Researcher: The target is a recombinase from Clostridia.

Target sequence: MHKEISKQSKIVDEAVKYQKERDKIIADNKKLHNTVKEIKHEYQNKNNTLDLKYDNRKKELEKEYQEKSYNLEYEYKYKVSKLEKENSKLHKIIDKFYETIDKFIHWICVKFDIAEEDNLIRDFQKETNTFLDPEKQIKHEEMEKEWDLER

Starting minibinder: RRRLARRFLRRFLSAFARIVRKALASDGDDDTVEDVHDQLDDLSEEFYELADKAADDADDDDDDDD

Here is the predicted structure of the unmutated complex.
Amino acid sequence: MHKEISKQSKIVDEAVKYQKERDKIIADNKKLHNTVKEIKHEYQNKNNTLDLKYDNRKKELEKEYQEKSYNLEYEYKYKVSKLEKENSKLHKIIDKFYETIDKFIHWICVKFDIAEEDNLIRDFQKETNTFLDPEKQIKHEEMEKEWDLER
Amino acid sequence: RRRLARRFLRRFLSAFARIVRKALASDGDDDTVEDVHDQLDDLSEEFYELADKAADDADDDDDDDD
Repeated sequence: MHKEISKQSKIVDEAVKYQKERDKIIADNKKLHNTVKEIKHEYQNKNNTLDLKYDNRKKELEKEYQEKSYNLEYEYKYKVSKLEKENSKLHKIIDKFYETIDKFIHWICVKFDIAEEDNLIRDFQKETNTFLDPEKQIKHEEMEKEWDLER
Repeated sequence: RRRLARRFLRRFLSAFARIVRKALASDGDDDTVEDVHDQLDDLSEEFYELADKAADDADDDDDDDD
């Protein structure tokens, strides 16, 4: 009888031990399940955050490129327009210079009955062509003084 | 007449050179182009009138052959 009670007490003690072990395994599995859920949630949030950062950076770069492209195109068009205007003005001035010379030569030839092939006309044309070269303006002033000293 | 033509060519060149020097010294704006055109037109008209008078007066005088 005493031996039978001790055997039953030992069986109960083992059952309590297995119950505690089982309860611990169940609790550990529950913690693991919750940890997996948290990791999945953190991973999804990180992916969403990276997607947003990527999209925002892409938009920023696109905007910066468009602003730089616009500014460069504006500056280029401004410079080209300014140069075209200056070139057009210079051409108008030069054309008027040549037109004035040609009209005066023709008029002198008619009024004084001088052939356009005359040395007098050729010398005048040569001097005006030299004068229209800016680097030769000093030489023209020297020739002008020689013309004033004509005998 | 040839001497007279040479004199008018010389005077024209001198006045023309002044206009050219002023135009080259200026920064080219729209007013500068118009001013140059007006000055050249005025120069041409002035010399046409003077040369007309001188040519008409010279018809009473000696030929260059003299």

All structures and binding effects discussed here are computed predictions, with none measured in a laboratory.

What does A17T do in the binder's first helix?

Modeller: It is predicted to be tolerated, without benefit, so the starting design stays. Alanine and threonine both rest against target F131. Binder R21 gains contact with target F131 and a salt bridge to target E144, while binder D52 leaves target W107.

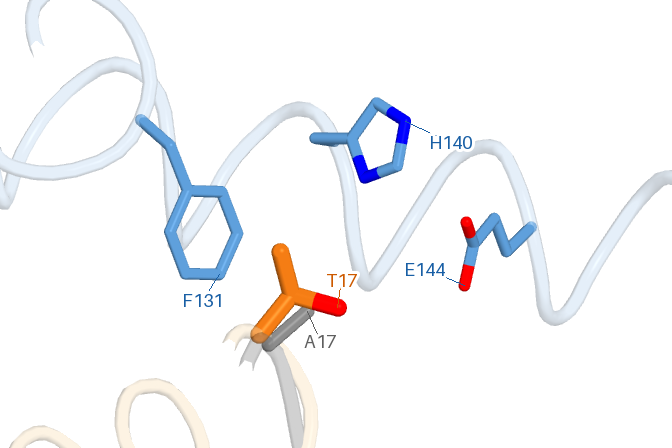
A17T beside target F131, H140 and E144, with the old side chain gray, the new one orange and target residues blue. Here and below, any dashes link polar atoms that lie close in one sampled model; only those that persist from model to model count as bonds in the text.

Researcher: And R1H, at the binder's N-terminus?

Modeller: Computed binding is about the same, and the mutation is not kept. Arginine only grazes target F112, whereas histidine settles against it. Binder F16 also reaches target T100, to no evident advantage.

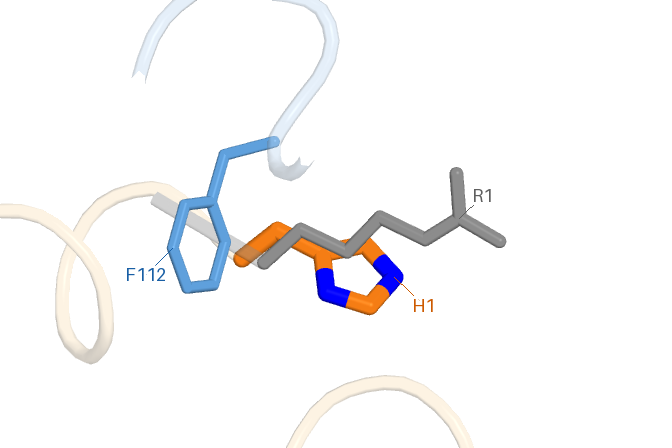
R1H with target F112.

Researcher: What about removing a charge from the second helix with D52N?

Modeller: That mutant scores level with the start, so aspartate stays. Aspartate lies against target W107 and K111, forming a salt bridge with the lysine. Asparagine still meets the tryptophan and hydrogen-bonds to the lysine, which may compensate for the missing charge.

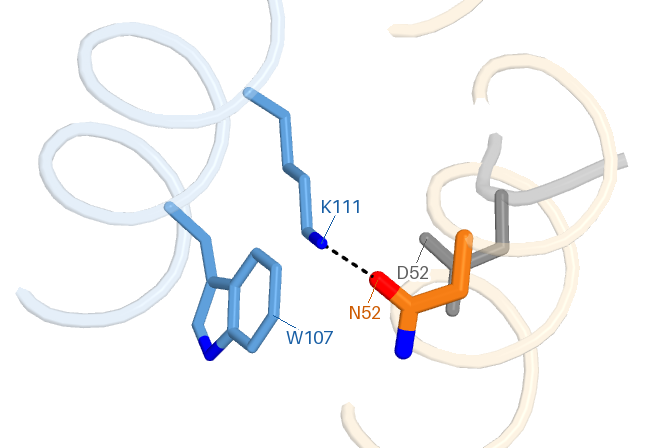
D52N with target W107 and K111.

Researcher: How does the charge reversal D30R fare, early in that helix?

Modeller: Predicted affinity is far lower, and the mutation is dropped. Aspartate forms a salt bridge with target K89, so arginine plausibly turns attraction into repulsion. The mutant cannot be placed reliably on the target, however, leaving its contacts unknown.

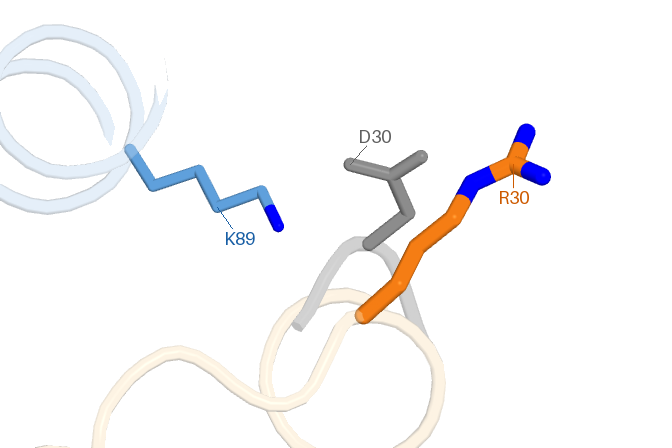
D30R laid onto the earlier design's pose, with target K89.

Researcher: Next door in the loop, what does D29G do?

Modeller: Computed binding hardly moves, and the start remains the best design so far. Either residue only brushes target K89, suggesting that this aspartate contributes little. Elsewhere, binder R2 loses contact with target L120.

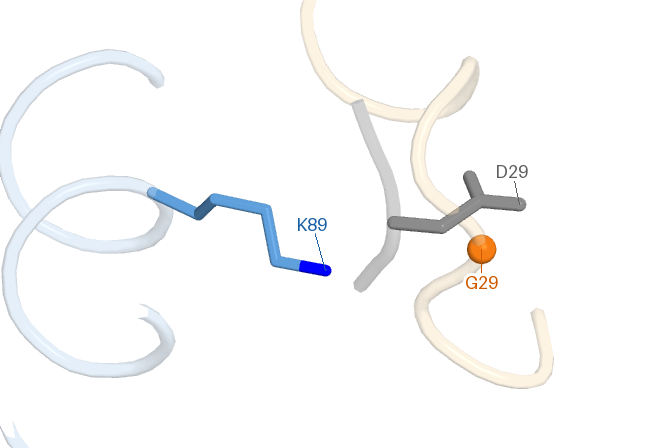
D29G with target K89.

Researcher: What happens with A51V, farther along the second helix?

Modeller: It is predicted to improve binding and is carried forward. Alanine touches target W107 and F112; valine keeps both and adds target F104, I108 and K111. Its branched, nonpolar side chain probably fills space that alanine leaves empty in this largely hydrophobic patch. Binder F16 also gains target T100, while binder R2 loses target L120.

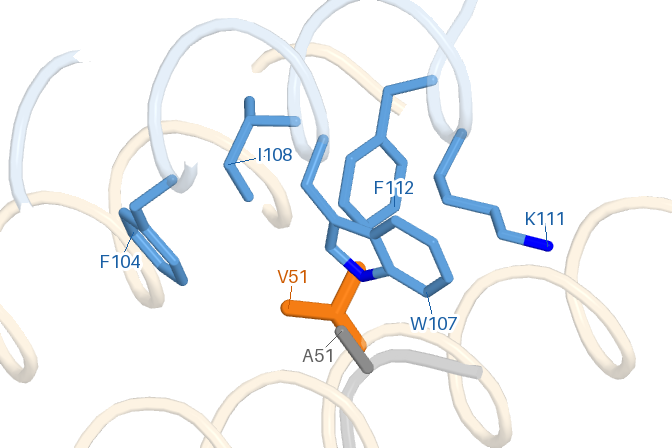
A51V among target F104, W107, I108, K111 and F112.

Researcher: On that background, what about L24A, late in the first helix?

Modeller: It is predicted to be severely damaging, so leucine stays. The contacts don't explain this: leucine has no consistent target partner here, and the mutant's placement is uncertain. Leucine might support the binder's own fold, but that is conjecture.

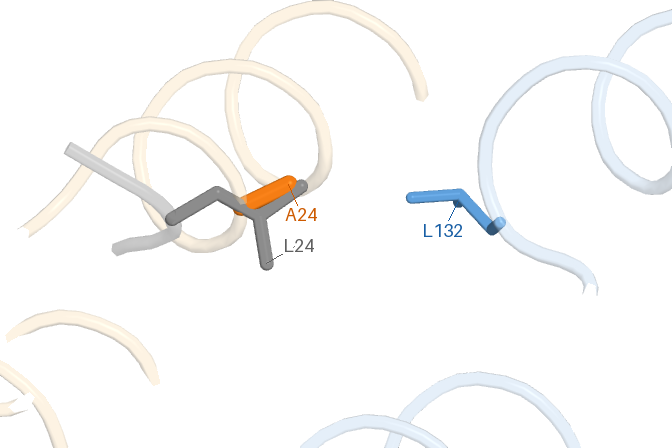
L24A with target L132.

Researcher: And L13Y, in the middle of the first helix?

Modeller: Computed binding goes up, and L13Y joins A51V in the best design so far. Leucine contacts target F124 and E127. Tyrosine keeps the former and reaches target F97, I101, T128, H140, E144 and W147, hydrogen-bonding to H140 and the backbone of T128. A large ring with a polar tip seems well suited to this mixed surface. Binder R7 also gains a hydrogen bond to the backbone of target R151, though binder F16 loses target I101.

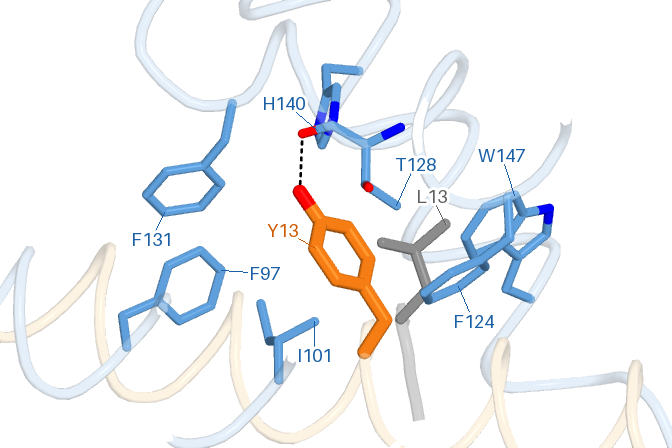
L13Y among target F97, I101, F124, T128, F131, H140 and W147.

Researcher: What does F8L do, earlier in the same helix?

Modeller: This mutant scores below the best design so far and is set aside. Phenylalanine touches target F104, I108 and F112, but the smaller leucine misses F104. Binder L9 also loses target I105 and I108, and binder R7 loses its hydrogen bond to target R151. These losses apparently outweigh gains elsewhere, such as binder F12 meeting target F124.

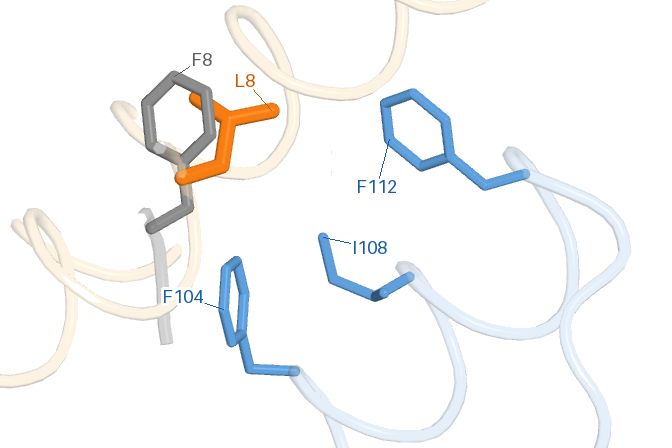
F8L with target F104, I108 and F112.

Researcher: How about a larger side chain farther along, with V20Y?

Modeller: It is predicted to impair binding, so valine stays. Tyrosine retains valine's contacts with target F97 and F131 and adds target L132, including a hydrogen bond to its backbone. Yet binder R7, F8 and L9 lose their links to target R151, I108 and I105, respectively. Accommodating the ring may shift the helix at the expense of its other end.

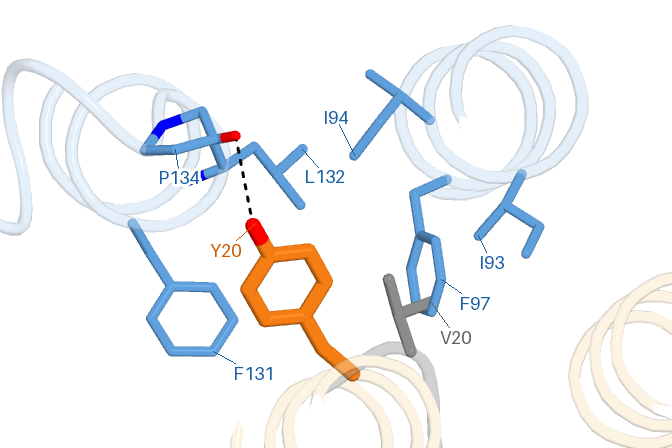
V20Y with target I93, I94, F97, F131, L132 and P134.

Researcher: And a smaller one mid-helix, with F12V?

Modeller: Computed binding goes down sharply, and the mutation is discarded. Phenylalanine spans target T100, I101 and F104, while valine reaches only F104. Binder Y13 also loses target F97, and binder L9 loses target I105. The ring probably both covers hydrophobic surface and helps seat its neighbours.

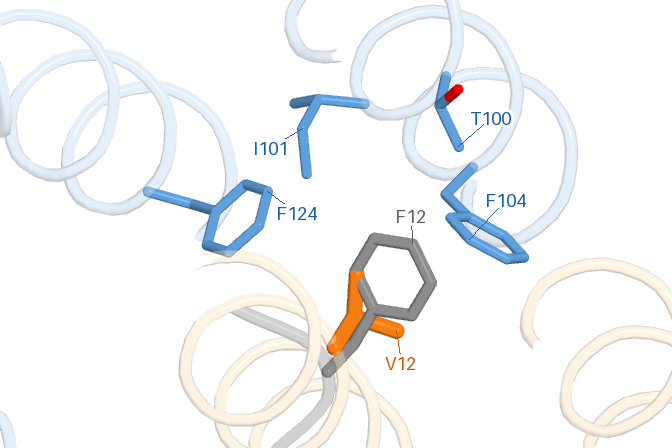
F12V with target T100, I101, F104 and F124.

Researcher: What does R1D do at the N-terminus?

Modeller: Predicted affinity is essentially unchanged, and arginine is retained. In this background, arginine lies against target F112 and hydrogen-bonds to its backbone, whereas aspartate scarcely reaches it. Binder Y13 and R21 also lose their links to target H140. The terminal contact appears dispensable, perhaps because chain ends are mobile.

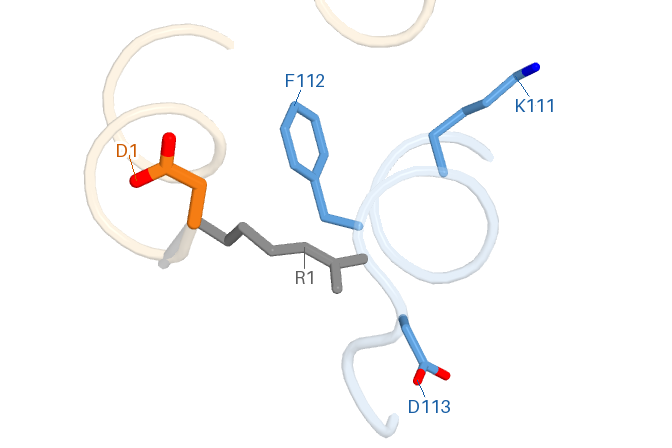
R1D with target K111, F112 and D113.

Researcher: What about L4S, near the beginning of the first helix?

Modeller: That one is predicted to be damaging and is not kept. Both residues touch target F112, but small, polar serine presumably covers the ring less well. Binder R2 also loses target L120, and binder S14 no longer rests against target W147 and D148.

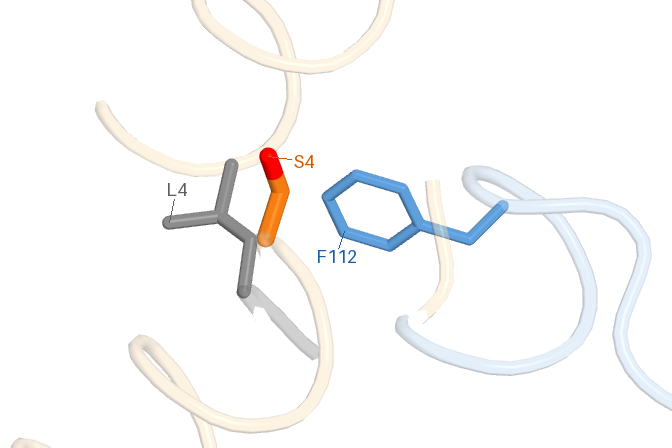
L4S with target F112.

Researcher: How does A17T fare now that the binder carries V51 and Y13?

Modeller: Predicted affinity is lower this time, so alanine stays. Alanine now touches target F131 and E144; threonine keeps F131 but trades E144 for target F97. Binder R7 loses its hydrogen bond to target R151, and binder L9 loses target I105. With binder Y13 one turn away, there may be less room for a branched residue that was tolerated before.

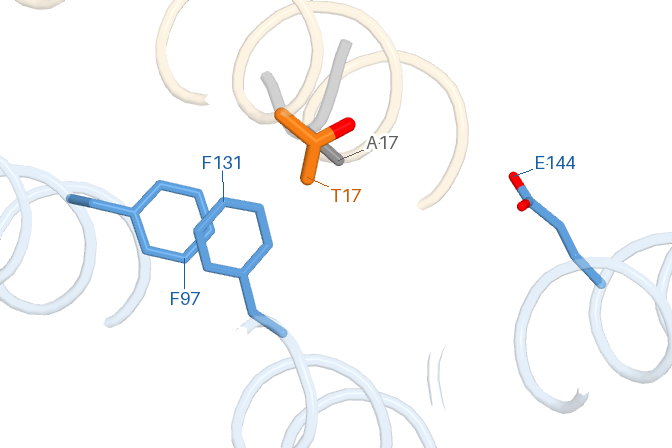
A17T with target F97, F131 and E144.

Researcher: And R1H on this background?

Modeller: It again scores about even with the best design so far, which is unchanged. Histidine keeps the contact with target F112 but lacks arginine's hydrogen bond to that backbone, further suggesting that the bond matters little.

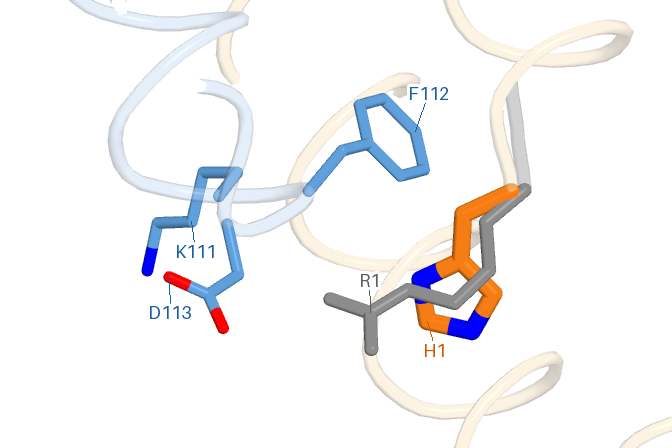
R1H with target K111, F112 and D113.

Researcher: What happens when A17V in the first helix comes with L40Q in the second?

Modeller: Together they are predicted to impair binding, and neither is kept. Valine, like threonine, exchanges target E144 for F97 while retaining F131. Glutamine touches target K96, as leucine does. Binder S14 and R7 lose hydrogen bonds to the target backbone at E144 and R151. Crowding at binder position 17 is plausible, but the effects of the two mutations cannot be separated.

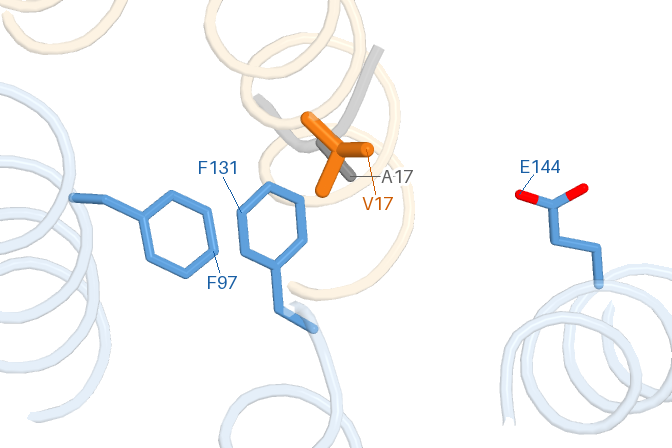
A17V with target F97, F131 and E144.

Researcher: What does the larger ring of F8W do in the first helix?

Modeller: It is predicted to be tolerated, with no gain, so it is not adopted. Tryptophan only skims target F104, I108 and F112, where phenylalanine sits snugly. Binder D27 also comes near the similarly charged target E86. The contacts don't explain why this costs so little.

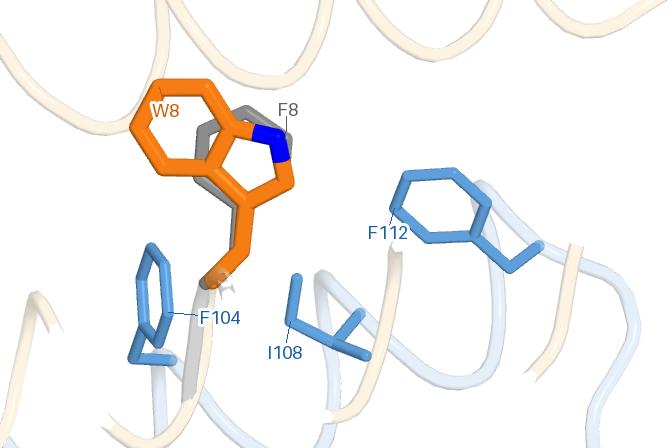
F8W with target F104, I108 and F112.

Researcher: And F8L together with F16T, both in the first helix?

Modeller: The pair scores above the best design so far, and both are carried forward. Leucine again keeps target I108 and F112 and misses F104. At binder position 16, phenylalanine touches target F97 and T100, whereas threonine touches F97 and I101. Binder Y48 gains a backbone hydrogen bond with target W107, although binder D52 loses contact with that residue. Since F8L alone is unfavorable on this background, F16T seems to supply the benefit, either itself or in combination; it never appears alone. A smaller side chain there may let the helix settle better.

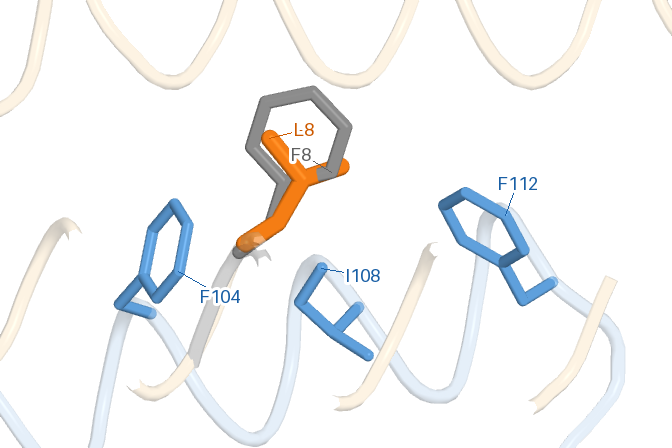
F8L from the paired mutant, with target F104, I108 and F112.

Researcher: Which design is best overall?

Modeller: The one carrying F8L, L13Y, F16T and A51V. It scores far above the start, and its interface is predicted with confidence.

Final sequence: RRRLARRLLRRFYSATARIVRKALASDGDDDTVEDVHDQLDDLSEEFYELVDKAADDADDDDDDDD

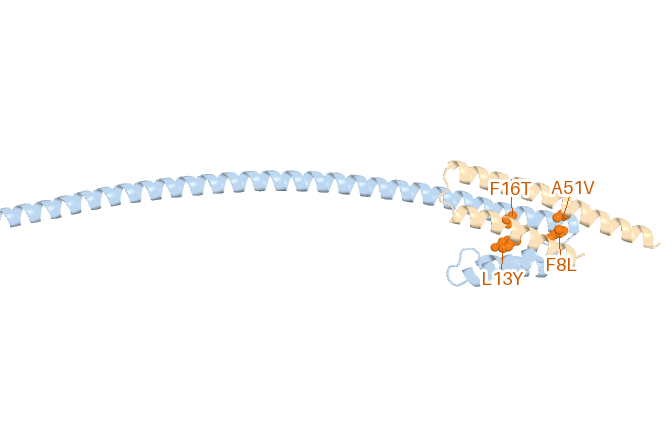
The whole final complex, with the target pale blue, the binder pale orange and side chains that differ from the start as orange spheres.

Researcher: What does this target want from a binder?

Modeller: The predictions favor a hydrophobic face built from both helices. On the binder, that means an aromatic ring at position 12 against target T100, I101 and F104, tyrosine at 13 to combine burial with hydrogen bonds to target T128 and H140, and valine at 51 for the patch around target W107 and I108. Leucine suits binder position 4, beside target F112. Leucine at 8 is favored only alongside threonine at 16.

Around that core, the final model pairs complementary charges: binder R2, R10, R18 and R21 meet acidic target residues, while binder D41 and D52 meet target K96 and K111. Binder positions 1, 29 and 52 tolerate the substitutions tried.

The predictions argue against arginine at binder position 30, shrinking F12 or L24, serine at 4 and tyrosine at 20. Once the binder has Y13 and V51, they also favor keeping position 17 as small as alanine.